# Side-chain replacements in a minibinder against a Nostoc REase-associated protein

The target was the REase associating with pPIWI RE domain-containing protein from an unclassified Nostoc, possibly a single domain of it.

Target sequence: MCSPWTPPENTKEVFRVNHGAAMYIVRPGLAELWLFDELTKLGLQPELWPGDDAYDLRVEVAGKVLAIDVKDARSAKQLARRLNTDTIPSEPSWNDAYFVLPPWRDSQHYRHALQVNLKPNVPVLWANDLLTRIKGDIAK

Starting binder sequence: SSEEEYERVKKELIEVLRKFLEKEKDHKDSVSYILARRVMNKLINEGTMDLGQMKFFLEYFEDLLRAQ

All structures and changes in binding were predicted by computation, and none was measured at the bench.

## 1. Leu35Gln and Arg38Met

Together, Leu35Gln and Arg38Met in the binder's second helix left predicted affinity about the same. Leu35 had rested against target Leu30, Leu33 and Trp34; Gln35 kept the latter two contacts and hydrogen-bonded to the Leu30 backbone. Arg38 had touched target Arg27 and bonded to the Pro28 backbone, whereas Met38 lay against Pro28, Leu30 and Leu33. The binder shifted, and its Ser32 lost a hydrogen bond to target Asp37. Gains and losses may have cancelled, and the starting design remained the incumbent.

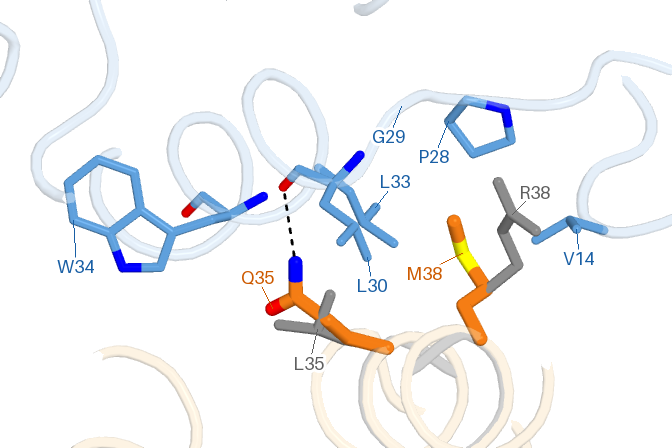
Leu35Gln and Arg38Met near target Pro28, Leu30, Leu33 and Trp34, with old side chains in gray, new ones in orange and target residues in blue. Here and below, any dashes link polar atoms that lie close in one sampled model; the text goes by what most predictions agree on, which may be fewer bonds.

## 2. Asp29Glu

Predicted affinity barely moved with Asp29Glu, which lengthened a binder loop side chain while preserving its negative charge. Although the binder settled differently, neither residue made lasting contact with the target. The replacement was not kept.

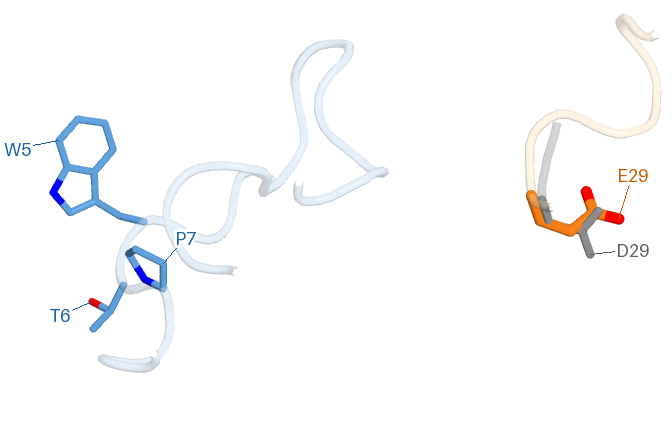
Asp29Glu with target Trp5, Thr6 and Pro7.

## 3. Leu35Ile

Leu35Ile raised predicted affinity, and this variant became the incumbent. Ile35, in the second helix, stayed against target Leu33 and Trp34 but no longer reached Leu30, and binder Ser32 lost its hydrogen bond to target Asp37. Isoleucine branches closer to the backbone than leucine and may have fitted this hydrophobic patch better, but the contacts alone did not explain the gain.

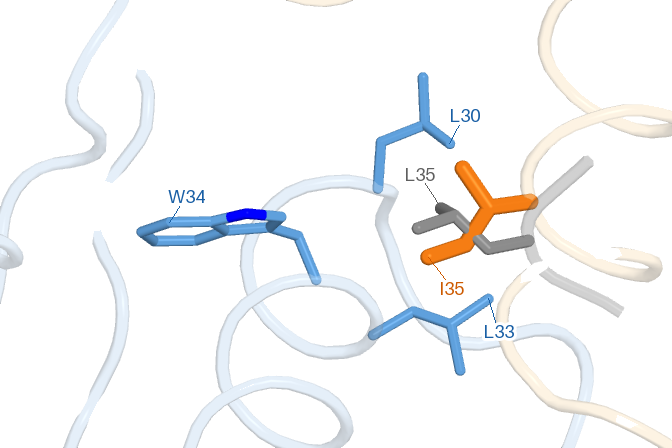
Leu35Ile beside target Leu30, Leu33 and Trp34.

## 4. Val31Ile

With Val31Ile in the second helix, predicted affinity held steady. The binder moved, yet isoleucine met the same target residues as valine: Leu33, Phe36 and Asp37. The extra carbon appeared to be accommodated without benefit, and the incumbent was retained.

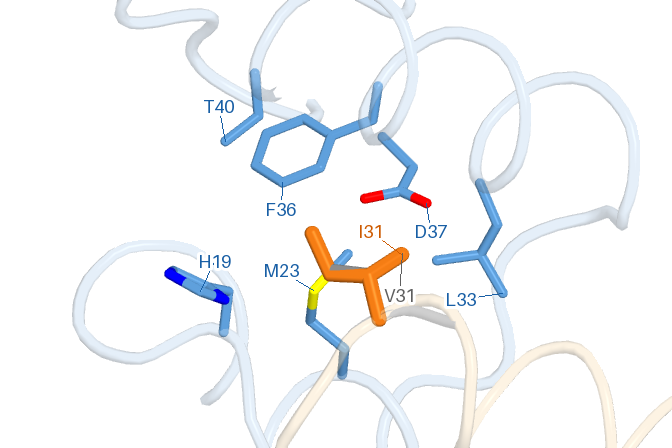
Val31Ile with target Leu33, Phe36 and Asp37.

## 5. Phe56Arg

Predicted affinity fell sharply with Phe56Arg in the binder's third helix. Phe56 had nestled against target Trp34, Pro103 and Trp104, a group of rings well suited to an aromatic partner. The variant could not be placed reliably, so the contacts of Arg56 were unknown. A flexible, charged side chain probably matched this nonpolar surface poorly, and Phe56 was kept.

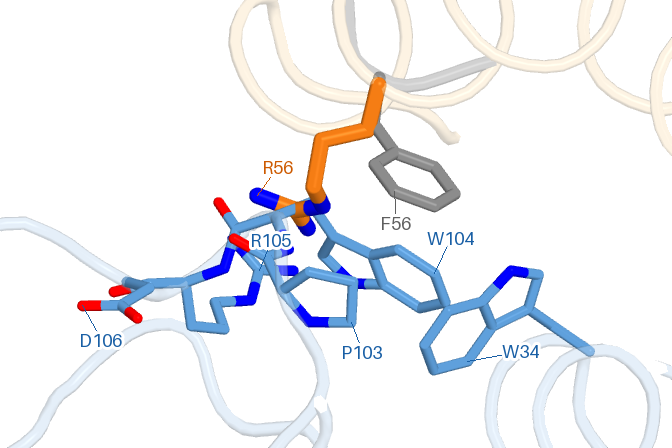
Phe56Arg with target Trp34, Pro103 and Trp104.

## 6. Val31His and Ile35Leu

Combining Val31His with Ile35Leu lowered predicted affinity, and the incumbent stood. In a shifted pose, His31 kept target Phe36 but lost Leu33 and Asp37, while Leu35 kept target Trp34 but lost Leu33. Binder Ser32 regained its bond to target Asp37, and binder Arg38 reached target Leu30 and Leu33, evidently without compensating. Because Ile35Leu undid an earlier gain, the fall could not be assigned to histidine.

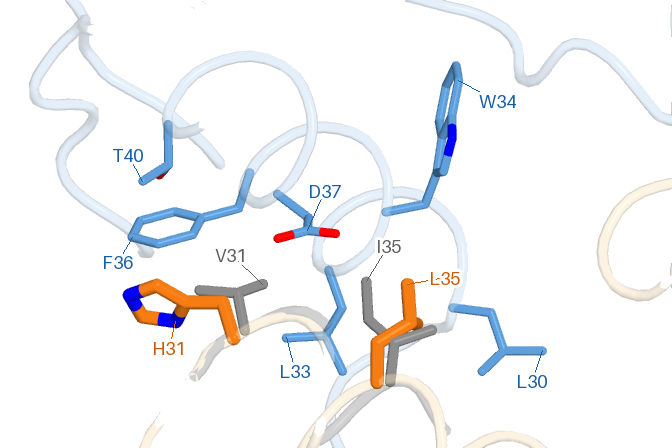
Val31His and Ile35Leu near target Leu33, Trp34, Phe36 and Asp37.

## 7. Val39Ile and Phe57Leu

A large fall in predicted affinity followed Val39Ile and Phe57Leu, and neither was kept. From the second and third helices, Val39 and Phe57 had converged on target Leu30, with Phe57 also touching target Trp104. No dependable pose emerged for the variant. Crowding at position 39 or loss of the ring at position 57 could have disturbed this cluster, but their effects were not separated.

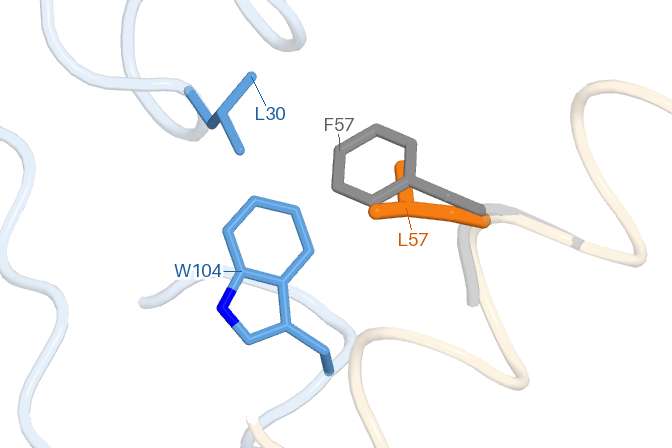
Phe57Leu with target Leu30 and Trp104.

## 8. Gly52Pro

Predicted affinity rose with Gly52Pro, which was carried forward alongside Ile35. Gly52, early in the third helix, had only grazed target Trp104, whereas Pro52 packed against it as the binder adjusted its position. Proline's ring often sits well on an aromatic face, and its rigid backbone suits the first turn of a helix. Either property may have contributed.

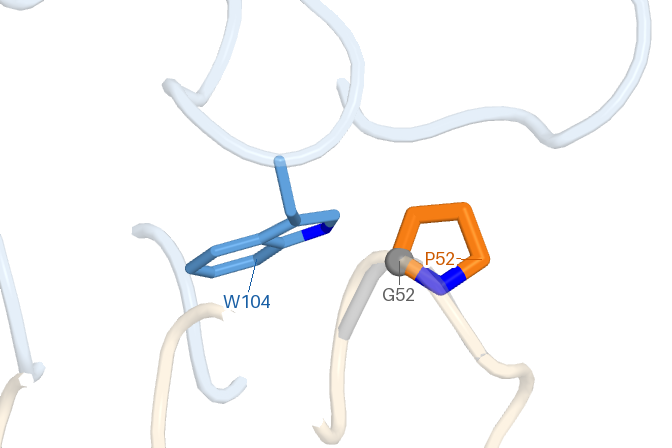
Gly52Pro beside target Trp104.

## 9. Asp29Arg

Asp29Arg caused a steep fall in predicted affinity and was discarded. Binder Asp29 had no persistent target contact, and the variant's placement was uncertain, so contacts offered no explanation. Since glutamate had been tolerated in this loop, charge reversal was a plausible cause, perhaps through repulsion from nearby target Lys12 or a change in the loop's shape.

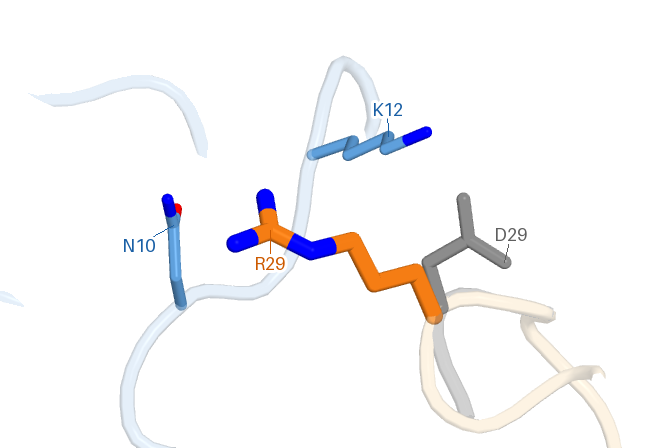
Asp29Arg with target Asn10 and Lys12.

## 10. Val31Ile and Ser32Thr

The pairing of Val31Ile and Ser32Thr made no appreciable difference to predicted affinity. Ile31 added target Phe15 to valine's contacts, and Thr32 hydrogen-bonded to target Asp37, which Ser32 had only brushed. Binder Ile35 also reached Asp37, while binder Tyr60 moved a hydrogen bond from target Asp37 to Glu38. The added contacts brought no net advantage, and the incumbent was unchanged.

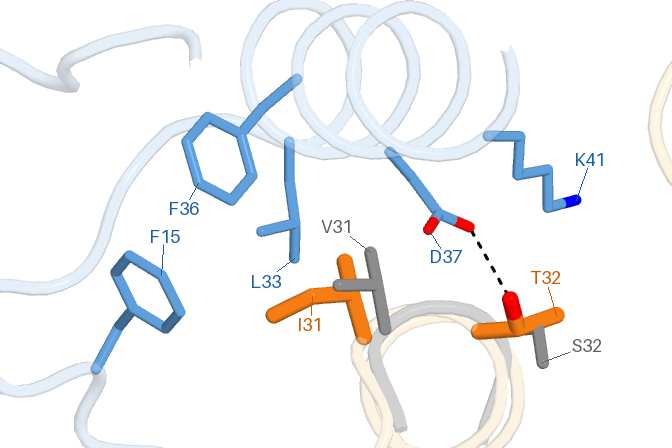
Val31Ile and Ser32Thr near target Phe15, Leu33, Phe36 and Asp37.

## 11. Val31Ile

Tried alone on the incumbent carrying Pro52, Val31Ile again left predicted affinity level. Ile31 retained target Phe36 and Asp37 but lost valine's contact with Leu33. The two branched side chains seemed largely interchangeable here, and valine stayed.

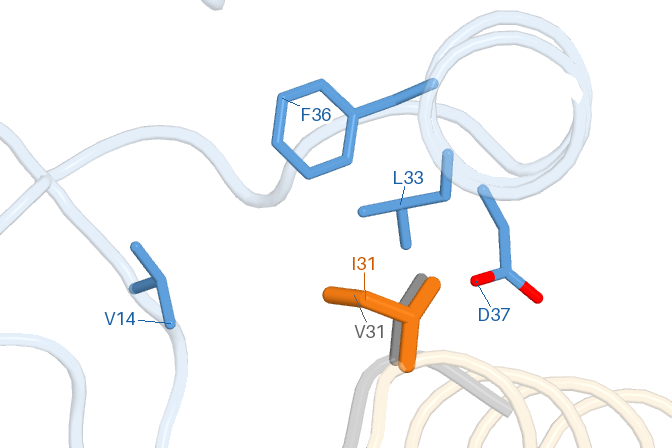
Val31Ile with target Val14, Leu33, Phe36 and Asp37.

## 12. Ile35Asn

Predicted affinity fell markedly with Ile35Asn, so isoleucine was retained. Both residues touched target Leu33, but the binder shifted: its Val31 lost target Asp37 and its Arg38 gained target Leu33. A short amide probably suited this hydrophobic patch poorly without a hydrogen-bond partner. The longer glutamine tolerated in variant 1 had found such a partner, although it came with another replacement.

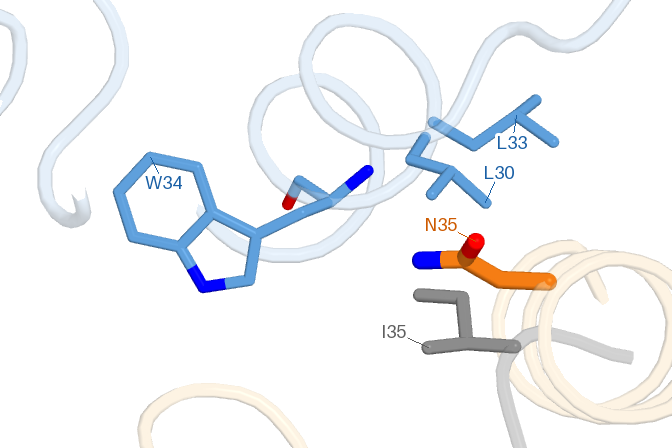
Ile35Asn beside target Leu30, Leu33 and Trp34.

## 13. Glu24Asn and Ser32Thr

Glu24Asn and Ser32Thr together raised predicted affinity, and both entered the incumbent. Position 24, in the binder's first helix, made no stable target contact before or after. Thr32 turned serine's glancing contact with target Asp37 into a hydrogen bond, binder Ile35 gained Asp37, and binder Tyr60 switched its bond from target Asp37 to Glu38. The same rearrangement had brought no gain in variant 10, so neither replacement could be credited alone.

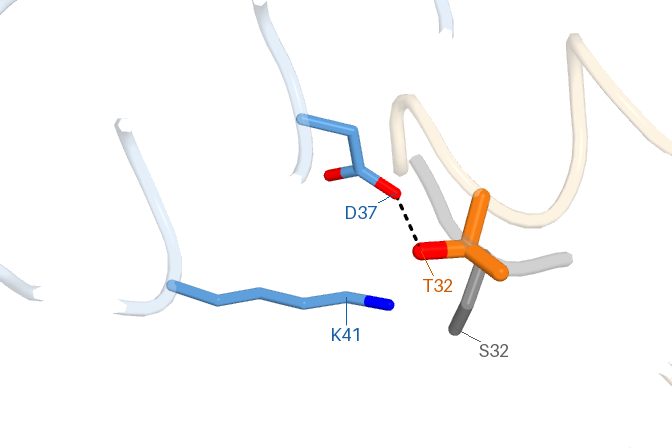
Ser32Thr with target Asp37 and Lys41.

## 14. Lys42Leu

Lys42Leu in the second helix had little effect on predicted affinity and was not adopted. Lysine had lain against target Leu30, which the shorter leucine scarcely reached. Binder Phe57 regained contact with Leu30, while binder Arg38 came close to the similarly charged target Arg27. These changes may have offset one another.

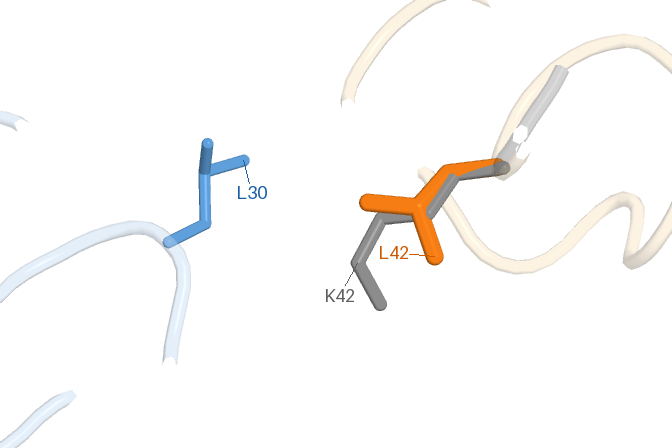
Lys42Leu beside target Leu30.

## 15. Ile34Leu

With Ile34Leu in the second helix, predicted affinity fell substantially. Leu34 packed against target Leu33, which isoleucine had only skimmed, and binder Phe57 gained target Leu30. These added contacts did not account for the loss. The altered branching may have disturbed packing around the helix, and Ile34 was kept.

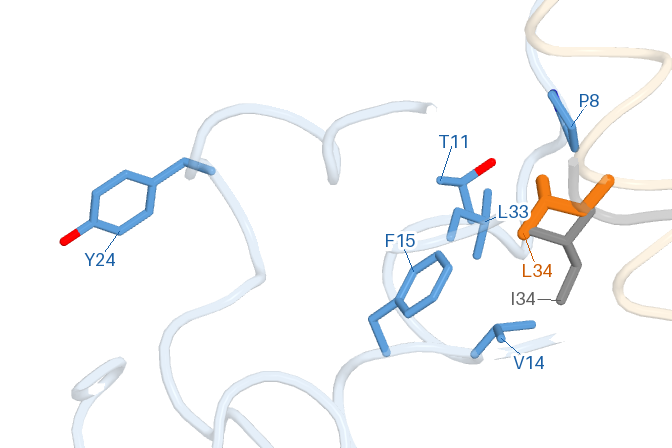
Ile34Leu with target Pro8, Val14, Phe15, Tyr24 and Leu33.

## 16. Glu12Gln

Predicted affinity was essentially unchanged by Glu12Gln, which removed a negative charge from the binder's first helix. Neither side chain engaged the target steadily, consistent with a position away from the interface. The incumbent stood.

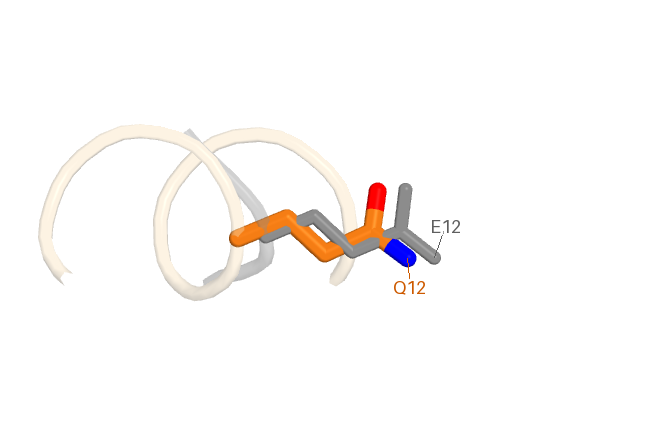
Glu12Gln, with no target residue close enough to be drawn.

## 17. Thr48Asp

The loop replacement Thr48Asp left predicted affinity about where it was and was not carried forward. Thr48 had no lasting target contact in the incumbent, while Asp48 formed a salt bridge with target Arg74. Exposed charge pairs often gain little over their interactions with water, which may explain the lack of benefit.

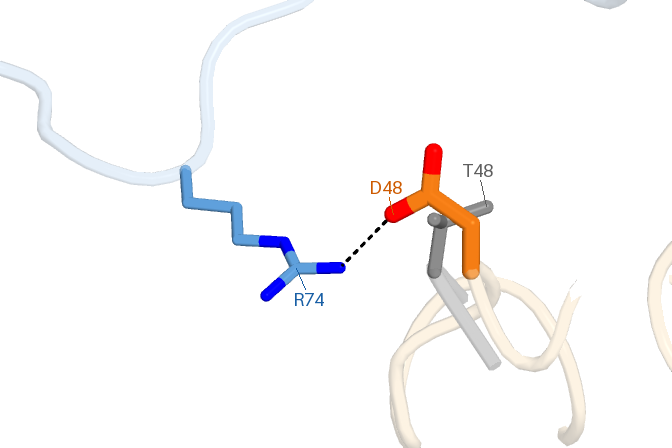
Thr48Asp beside target Arg74.

## 18. Met49Leu

No clear change in predicted affinity accompanied Met49Leu in the same binder loop. Both hydrophobic side chains made only marginal contact with target Leu30, suggesting that the exchange altered little at the interface. Methionine was retained.

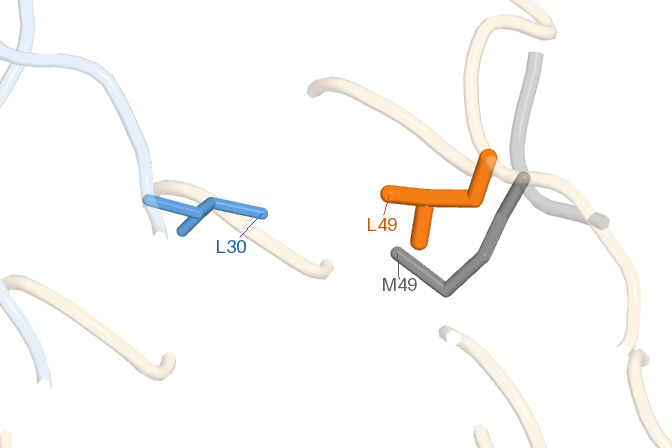
Met49Leu near target Leu30.

## 19. Ser2Ala and Tyr60Ser

Ser2Ala with Tyr60Ser sent predicted affinity far below that of the incumbent, and both were rejected. Ser2, in the first helix, had no regular target contact. Tyr60, in the third, had leaned on target Trp34 and hydrogen-bonded to target Glu38 and Lys41. The variant had no reliable pose. Serine lacks tyrosine's ring and reach, making Tyr60Ser the likelier cause, although it was not tested alone.

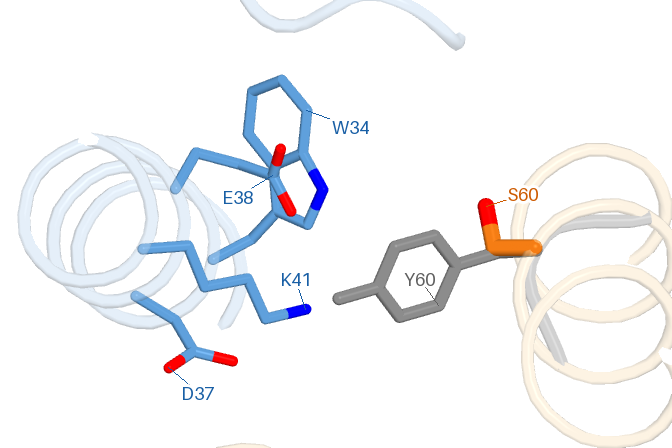
Tyr60Ser with target Trp34, Asp37, Glu38 and Lys41.

## Final design and target preferences

Variant 13 was the best design overall. It carried Glu24Asn, Ser32Thr, Leu35Ile and Gly52Pro, with a confidently modelled interface and predicted affinity far above that of the starting design.

Final binder sequence: SSEEEYERVKKELIEVLRKFLEKNKDHKDSVTYIIARRVMNKLINEGTMDLPQMKFFLEYFEDLLRAQ

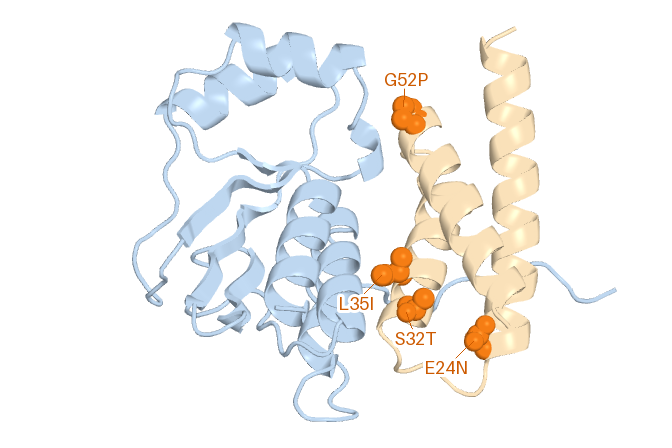
The final complex, with the target in pale blue, the binder in pale orange and side chains that differ from the start as orange spheres.

The predictions favored closely fitted hydrophobic side chains on the binder's second helix, facing target Leu30, Leu33, Trp34 and Phe36. Isoleucine was the best residue tried at binder position 35 and was strongly preferred to leucine at 34, while valine or isoleucine served at 31. In the final model, binder Val39 and Lys42 covered target Leu30, and binder Arg37 and Met40 rested on target Trp5. On the third helix, the predictions favored rings: Pro52 against target Trp104, and Phe56 against target Trp34, Pro103 and Trp104. Keeping binder Val39, Phe57 and Tyr60 also appeared favorable, though that evidence came from paired replacements.

Polar contacts bordered this core, linking binder Thr32 to target Asp37, binder Tyr60 to target Glu38 and Lys41, and binder Asp50 to target Arg74 and Arg105. Thr32 improved predicted affinity only in the company of Asn24, and a further salt bridge from binder position 48 added nothing evident. The predictions argued against giving the binder arginine at 29 or 56, asparagine at 35 or leucine at 34, and against removing the aromatic side chains that faced the target's Trp34 and Trp104.